Student: How does an antibody grip a site where greasy side chains sit among charges of both signs and exposed backbone? The target is a DUF3788 family protein from Rhodospirillales.

Target sequence: MALFSSADDKNESAAAPVDPAWVRSAKGHFNRLIYLEPDEIGLSGQGGVYVIWHKGVRPQWLYAGSTGDLGRTLVQALDNEDIYSYEPRGGLWCTWSFIRPEYRDGAVLYLRRLLKTVIPPHPGDEIDENKVQPVPVLPPG

Starting Fv: VH: QVQLKESGPGILQPSQTLSLTCSFSGFDEEDFGEGYSWIRQPSGKGLEWLAHIDVDDEEDYNPSLKSRLKISKDTSNNQVFLKITSVDTADTATYYCVQEGLDYWGQGTSVTVSS VL: DIVLTQSPGSLAVSLGQRATISCRASESLKHGKHNFLHWYQQKPGQPPKLLIYRASHRASGIPDRFSGSGSRTDFTLTINPVEADDVATYYCQQSRRIQITFGAGTKLEIK

The predicted pose of the binder on its target:
């Protein structure tokens, strides 16, 4: 299953999740949402799948979604009070993958089920489970 | 109840290494922050940030002092450390340990570098 | 580094009057809708105490006579009315970058 290129359409393992190559900082860590500078790292206008979580003693996966503009979407997540309320609980952290548009809904559906994200889909971000097949991807981590 | 307590040598001589320890306790496990900073204040003057260490052990330093500073932590003993090498009288200050993300400051430990 | 310039360096205000303290940042402190500028009160012999976080939110237990305002590069702490317990030095601090910085402080005295 080719998440990034049509040349990789062949299934490498029919049952195994595909590694979506979740983005990390140059030091190998995931990014803290409050420090993210989308324009400086070329995220504006880039589409993909993203995941937000909080750290601390009892970390939780908060949200998984897809977008045509990762930069705008990740900055706007700071303005969502349900998400931002977790910042004092070990900070908000994020990652993304430049998954092709045709696989985004399937990847998000799979991730929402696998991670049991605690914040329900935003209005307009719901996925019709009757029409979308899950696309197995490895979680961040 | 969250508490941070600094300890250090009190008095030392120029050219020595200043070693500071911060012990922390009383955090609610769900609210326990992931980062710690050292901040100093010379008597009657302003506040100067020195260093920070985060949950992933990533270290950040005040650029003007970076060559003399080392921050580290021992999470199993709830301690954070700061070393300042080659001290001189300009390093005389009160040193504070601070929990990043929450408003928890230690009471500070006074350090005097005397010739 | 982000430089924070406070003004005035000191002020004396009569009890019951308004005190206004300014903090100007060398770069915008805004990210999303939040401004990462904080205000602290420090009394002699004590560590700083958080008053206002993210420009305008009062910390727990802080009375409503303390208020913060401003955005991007220009911020104001207002104390109204000033009470005797407010004699202290006030600092602004930014956390827009991980390398945090402080203003030089403003000493408040009662006339």
């Amino acid at each position: 299953m080719a998440l990034f290129s049509s040349a990789d359409d062949k299934n490498e393992s029919a049952a195994a999740p595909v590694d979506p190559a979740w983005v990390r900082s140059a030091k190998g860590h995931f990014n803290r949402l409050i420090y993210l500078e989308p324009d400086e790292i070329g995220l504006s206008g880039q589409g993909g799948v993203y995941v937000i979580w909080h750290k601390g003693v009892r970390p939780q996966w908060l949200y998984a979604g897809s977008t045509g503009d990762l930069g705008r979407t990740l900055v706007q997540a700071l303005d969502n009070e349900d998400i931002y309320s977790y910042e004092p609980r070990g900070g908000l952290w994020c990652t993304w993958s430049f998954i092709r548009p045709e696989y985004r809904d399937g990847a998000v559906l799979y991730l929402r089920r696998l991670l049991k994200t605690v914040i329900p889909p935003h209005p307009g971000d719901e996925i019709d489970e009757n029409k979308v097949q899950p696309v197995p991807v490895l979680p961040p981590g | 109840q969250v508490q941070l307590k600094e300890s250090g040598p009190g008095i030392l001589q120029p050219s020595q290494t200043l070693s500071l320890t911060c012990s922390f306790s009383g955090f609610d496990e769900e609210d326990f922050g992931e980062g710690y900073s050292w901040i100093r204040q010379p008597s009657g003057k302003g506040l100067e940030w020195l260093a920070h260490i985060d949950v992933d052990d990533e270290e950040d330093y005040n650029p003007s002092l970076k060559s003399r500073l080392k921050i580290s932590k021992d999470t199993s003993n709830n301690q954070v450390f700061l070393k300042i090498t080659s001290v001189d009288t300009a390093d005389t200050a009160t040193y504070y340990c601070v929990q990043e993300g929450l408003d928890y400051w230690g009471q500070g430990t006074s350090v005097t570098v005397s010739s | 580094d982000i430089v924070l310039t406070q003004s005035p360096g000191s002020l004396a205000v009569s009890l019951g009057q308004r005190a206004t303290i300014s903090c100007r940042a060398s770069e915008s402190l805004k990210h999303g809708k939040h401004n990462f500028l904080h205000w602290y009160q420090q009394k002699p012999g004590q560590p700083p105490k958080l008053l206002i976080y993210r420009a305008s939110h009062r910390a727990s237990g802080i009375p409503d006579r303390f208020s913060g305002s401003g955005s991007r590069t220009d911020f104001t702490l207002t104390i109204n009315p000033v009470e005797a317990d407010d004699v202290a030095t006030y600092y602004c601090q930014q956390s827009r970058r991980i390398q945090i910085t402080f203003g030089a402080g403003t000493k408040l005295e009662i006339k």

Tutor: It needs both nonpolar packing and well-placed polar partners. At the start, VL lies against target helix residues Ile34, Tyr35, Leu78 and Tyr84, while acidic VH residues face the basic target loop from Lys55 to Arg58. Binder residues carry a VH or VL prefix, and numbering runs sequentially along each chain. Every structure and outcome here is a computed prediction, not a laboratory measurement.

Student: The first round changes VH glycine 33 to alanine, glutamate 34 to asparagine and glutamate 58 to arginine. What happens?

Tutor: Together they are expected to help, and they enter the parent sequence, the best design so far. VH Asn34 trades contact with target Gly56 for hydrogen bonds to the backbone of Pro88 and Gly90, and VH Ala33 grazes the nearby loops. VH Arg58 stays against target His29 but loses the glutamate's salt bridge to Lys27. The new hydrogen bonds may outweigh that loss, though no mutation is tested alone.

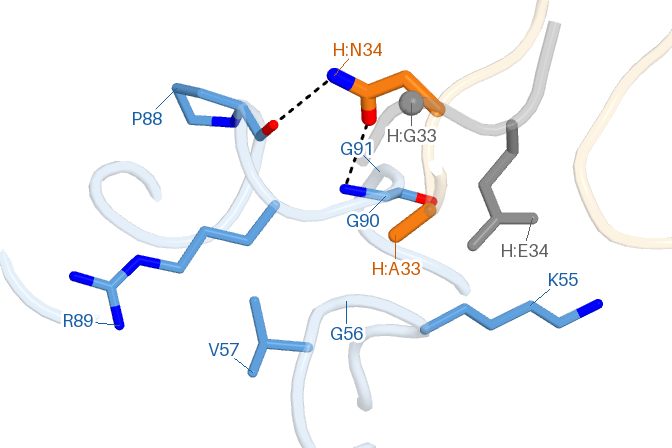
VH glutamate 34 to asparagine and glycine 33 to alanine near target Gly56, Pro88 and Gly90, with old side chains gray, new ones orange and target residues blue. Only one of the repeated predictions is pictured each time, with dashes for its possible hydrogen bonds; the text goes by what most predictions agree on, which may be fewer bonds.

Student: What about VL glycine 32 to aspartate with phenylalanine 36 to tyrosine?

Tutor: That pair is predicted to be severely damaging, leaving no reliable binding arrangement. In the parent sequence, VL Gly32 brushes target Val75 and Asp79, and VL Phe36 rests on Ile34. A carboxylate might repel Asp79, or a hydroxyl might suit the nonpolar patch poorly.

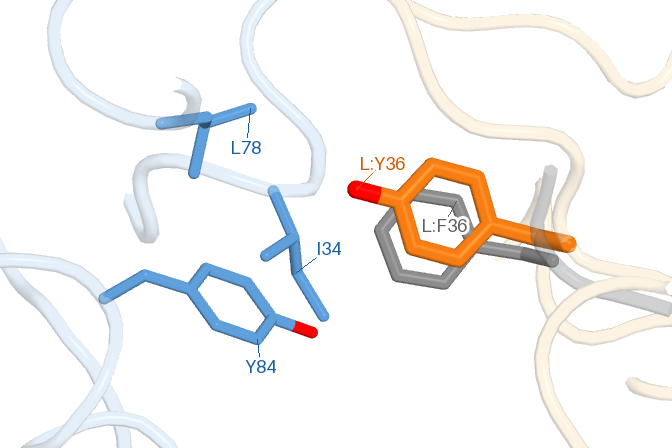
VL phenylalanine 36 to tyrosine, overlaid on the parent pose beside target Ile34, Leu78 and Tyr84.

Student: And VL leucine 29 to valine with histidine 31 to asparagine?

Tutor: This is predicted to be advantageous, and both are kept. VL Asn31 preserves the histidine's hydrogen bonds to the backbone of target Ile34 and Leu36, and still lies against Leu78, though no longer against Ile34. A small amide apparently suffices. VL position 29 has no lasting target contact either way, while the salt bridge to target Glu37 passes from VL Arg96 to VL Arg97.

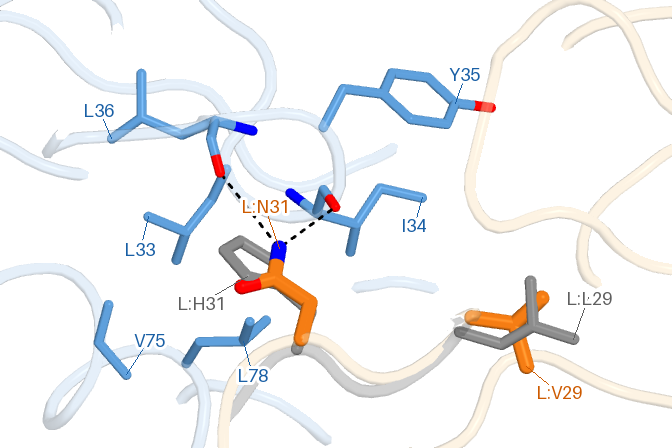
VL histidine 31 to asparagine and leucine 29 to valine, with target Ile34, Leu36 and Leu78.

Student: How does VL serine 95 to tyrosine fare?

Tutor: It is expected to hurt, so serine stays. VL Ser95 only skims target Tyr35, whereas tyrosine presses on Ile34 and hydrogen-bonds to Tyr84. Those added contacts do not explain the setback.

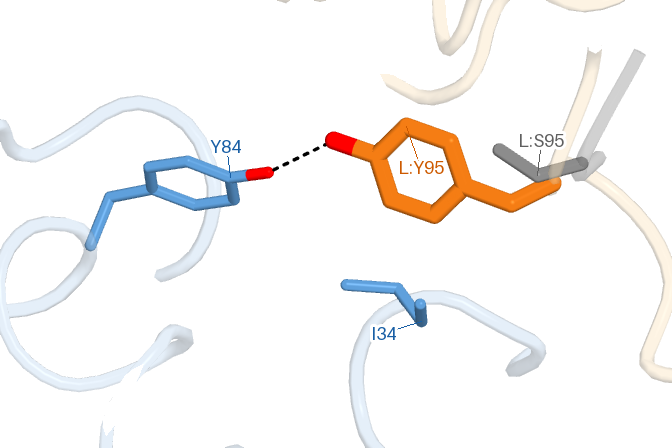
VL serine 95 to tyrosine beside target Ile34 and Tyr84.

Student: What follows from VH aspartate 60 to lysine plus VL histidine 34 to glutamine?

Tutor: They are expected to hurt badly, and the Fv cannot be placed with confidence. VL His34 normally sits against target Leu78 and Tyr84 and bonds to the Leu78 backbone; flexible glutamine may not replace that flat ring. VH Asp60 lies near target Lys27, so lysine could also bring repulsion.

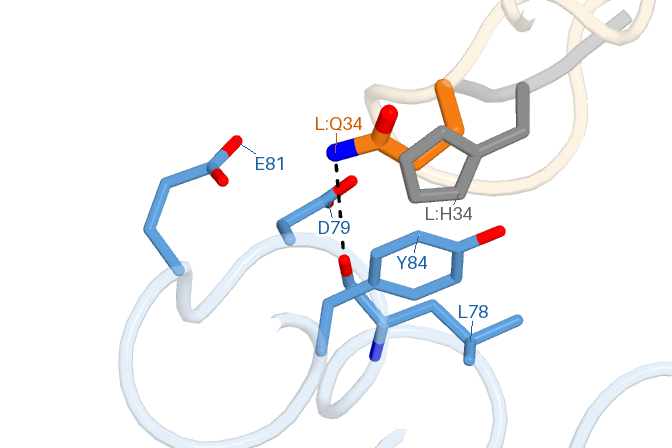
VL histidine 34 to glutamine among target Leu78, Asp79, Glu81 and Tyr84.

Student: Next come VH phenylalanine 32 to leucine, VH aspartate 60 to tyrosine and VL glycine 32 to histidine.

Tutor: The set is predicted to be very damaging, again without a dependable complex. VH Phe32 has no stable target contact at this stage, and VH Asp60 only a marginal one. VL Gly32 lies close to target Val75, Leu78 and Asp79, where a ring may not fit. Both replacements of that glycine fare poorly, but each comes with other mutations.

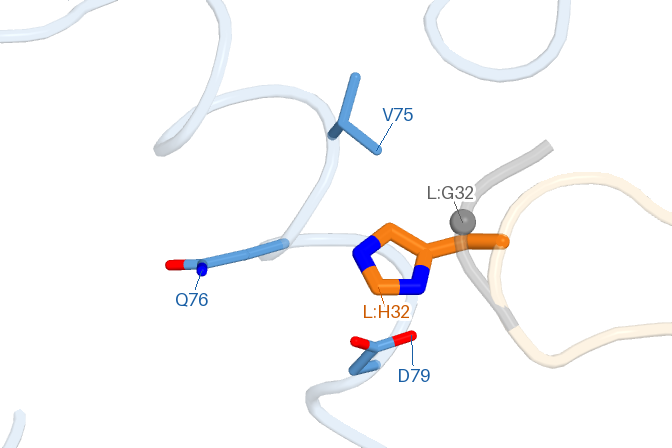
VL glycine 32 to histidine near target Val75, Gln76 and Asp79.

Student: What does VL arginine 96 to histidine do alone?

Tutor: It is expected to hurt greatly, and no trustworthy pose emerges. VL Arg96 makes only glancing contact with target residues Ile34 through Glu37, which hardly explains so large an effect. Its reach or its positive charge near Glu37 may matter.

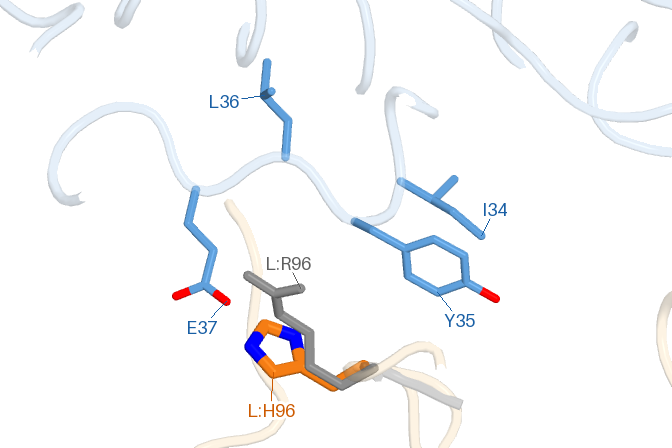
VL arginine 96 to histidine, overlaid on the parent pose with target Ile34, Tyr35, Leu36 and Glu37.

Student: And VH glycine 35 to alanine?

Tutor: The added methyl is expected to help and joins the parent sequence. Neither residue contacts the target consistently. Elsewhere, VH Glu30 gains packing and a salt bridge with target Arg89, VH Arg58 gains a hydrogen bond to His29, and VH Ala33 comes off Gly56. Alanine restricts backbone motion, so it may act by settling the loop.

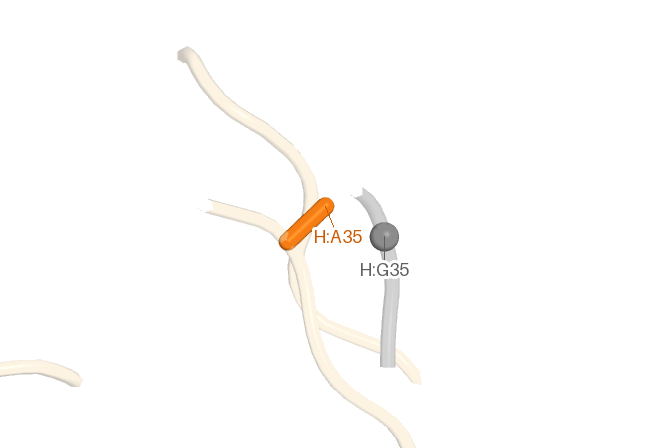
VH glycine 35 to alanine, with no target residue near enough to draw.

Student: What about VL serine 95 to phenylalanine?

Tutor: It is predicted to be tolerated, with no real change, so the parent sequence stands. The ring lightly touches target Ile34 and Tyr84 as well as Tyr35. VH Phe32 gains a backbone hydrogen bond with target Val57, but VH Glu30 loses its bridge to Arg89. Since tyrosine differs only by a hydroxyl, that group, more than bulk, may account for its penalty.

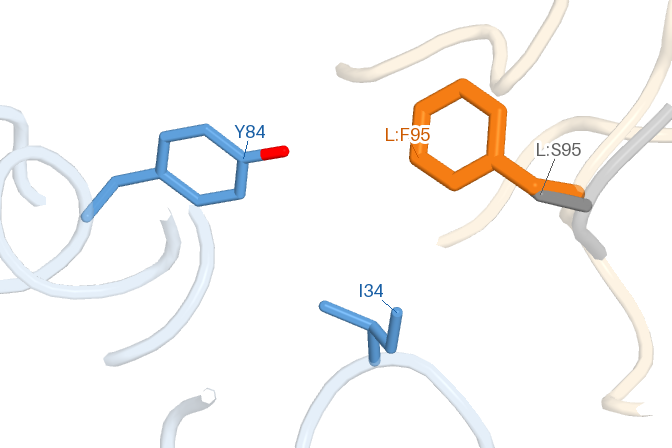
VL serine 95 to phenylalanine beside target Ile34 and Tyr84.

Student: Suppose the round combines VH aspartate 28 to threonine, VH phenylalanine 32 to lysine and VL isoleucine 100 to tryptophan?

Tutor: That is predicted to be highly damaging. VH Phe32 by now leans on target Val57, and lysine gives this up. The other two positions stay off the target before and after. Despite new hydrogen bonds to the target backbone, the salt bridges from VH Glu30 to Arg89 and VH Glu100 to Arg32 disappear, suggesting a wider disturbance of the loops.

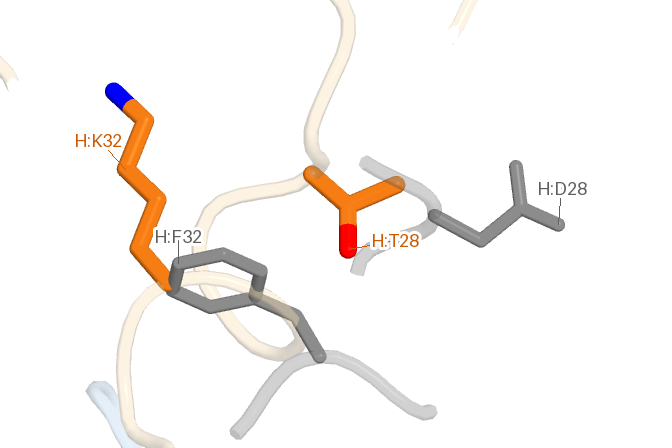
VH phenylalanine 32 to lysine and aspartate 28 to threonine, with the old binder overlaid on the new pose and no target residue in range.

Student: How about VL arginine 54 to aspartate, serine 95 to isoleucine and arginine 97 to asparagine?

Tutor: These are expected to hurt severely, leaving the binding geometry uncertain. In the parent sequence, VL Arg54 lies on target Tyr84, VL Ser95 skims Tyr35 and VL Arg97 pairs with Glu37. Losing both arginines plausibly costs packing and charge pairing, though the branched isoleucine could contribute.

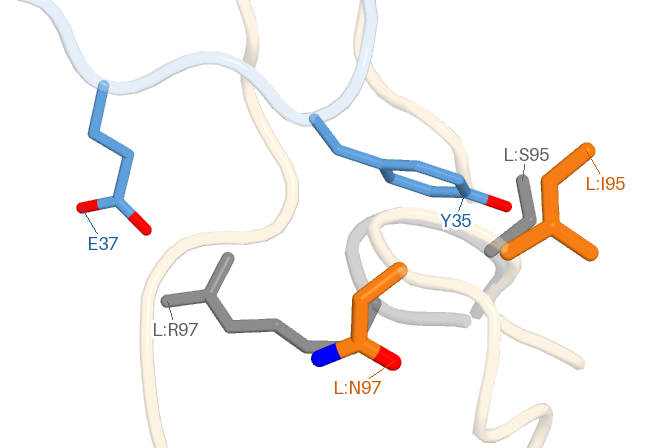
VL arginine 97 to asparagine and serine 95 to isoleucine, overlaid on the parent pose near target Tyr35 and Glu37.

Student: Then VH glutamate 29 to aspartate, VL valine 29 to leucine and VL phenylalanine 36 to leucine?

Tutor: The combination is predicted to be strongly damaging. VL Leu36 loses the ring's contact with target Ile34 and merely grazes Tyr84. VH Asp29 loses a faint touch on target Val57, and VL position 29 remains out of contact. VL Asn31 also drops its bond to target Leu36, and VH Glu30 its bridge to Arg89. Poorer coverage of Ile34 is one possible cause.

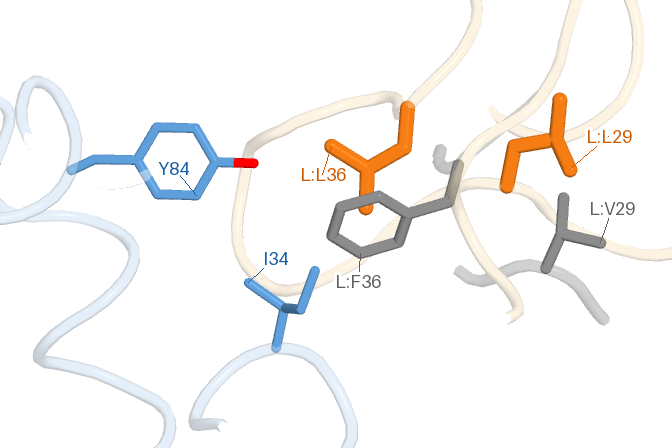
VL phenylalanine 36 to leucine and valine 29 to leucine, with target Ile34 and Tyr84.

Student: What happens with VH glutamate 100 to tyrosine?

Tutor: This mutation is expected to hurt. The glutamate forms a salt bridge with target Arg32, despite sitting near the like-charged Glu87. Tyrosine hydrogen-bonds to both and lies against target Gly90 and Gly91, while VL Asn31 loses its bond to Leu36. The charge pair seems worth more than these neutral contacts.

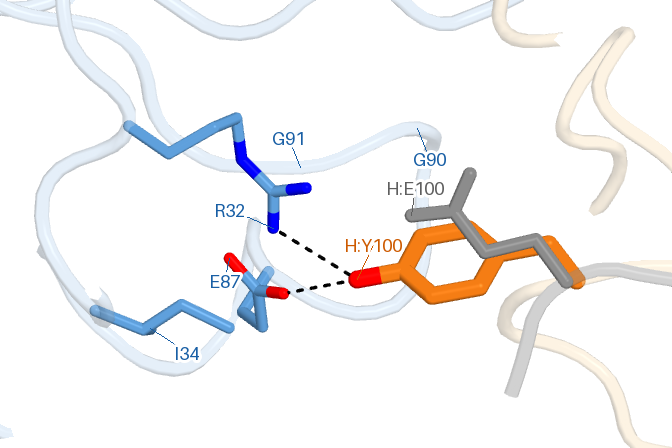
VH glutamate 100 to tyrosine among target Arg32, Glu87, Gly90 and Gly91.

Student: And VH leucine 102 to tyrosine with VL histidine 57 to asparagine?

Tutor: The pair is predicted to be advantageous and is carried forward. Neither position holds a target contact before or after, and VH Glu30 loses some packing against target Arg89, so the contacts leave the gain unexplained.

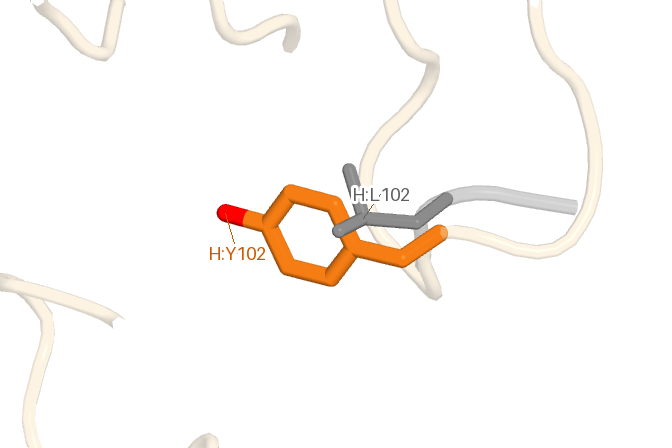
VH leucine 102 to tyrosine, with no target residue close enough to show.

Student: Which design comes out best overall?

Tutor: That one, which is predicted to be far better than the start and has a confidently modelled interface. It carries VH Ala33, Asn34, Ala35, Arg58 and Tyr102, with VL Val29, Asn31 and Asn57.

Final sequence: VH: QVQLKESGPGILQPSQTLSLTCSFSGFDEEDFANAYSWIRQPSGKGLEWLAHIDVDDREDYNPSLKSRLKISKDTSNNQVFLKITSVDTADTATYYCVQEGYDYWGQGTSVTVSS VL: DIVLTQSPGSLAVSLGQRATISCRASESVKNGKHNFLHWYQQKPGQPPKLLIYRASNRASGIPDRFSGSGSRTDFTLTINPVEADDVATYYCQQSRRIQITFGAGTKLEIK

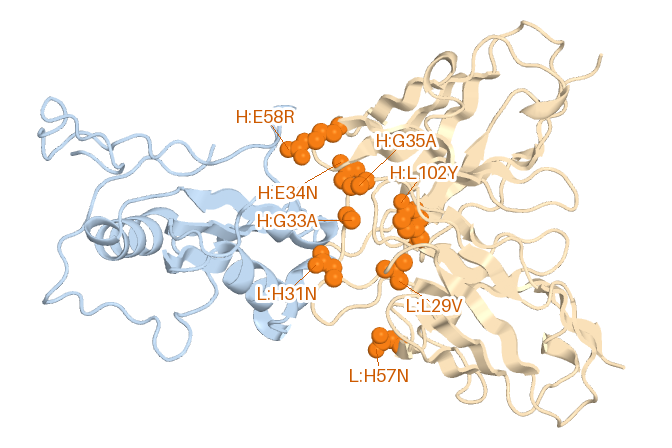
The whole final complex, with the target pale blue, the binder pale orange and side chains that differ from the start as orange spheres.

Student: So what does this target want from a binder?

Tutor: The predictions favor matched charges: VH Glu29, Glu30, Asp56 and Glu100 meet target Arg58, Arg89, Lys55 and Arg32 respectively, while VL Lys33 and Arg97 meet target Glu81 and Glu37. They favor nonpolar cover from VL Phe36 on target Ile34, VL Ile98 on Tyr35, VH Phe32 on Val57 and VH Val55 on Trp93. Exposed target backbone suits hydrogen-bond donors at VL Asn31, His34 and Arg96, and behind the interface alanine is preferred to glycine at VH position 35.

They argue against histidine at VL position 96 and against tyrosine at VL position 95 or VH position 100, even though those tyrosines add contacts. More tentatively, because the mutations come in groups, they disfavor enlarging VL Gly32 or replacing VH Phe32, VL His34, VL Phe36 or VL Arg54 and Arg97.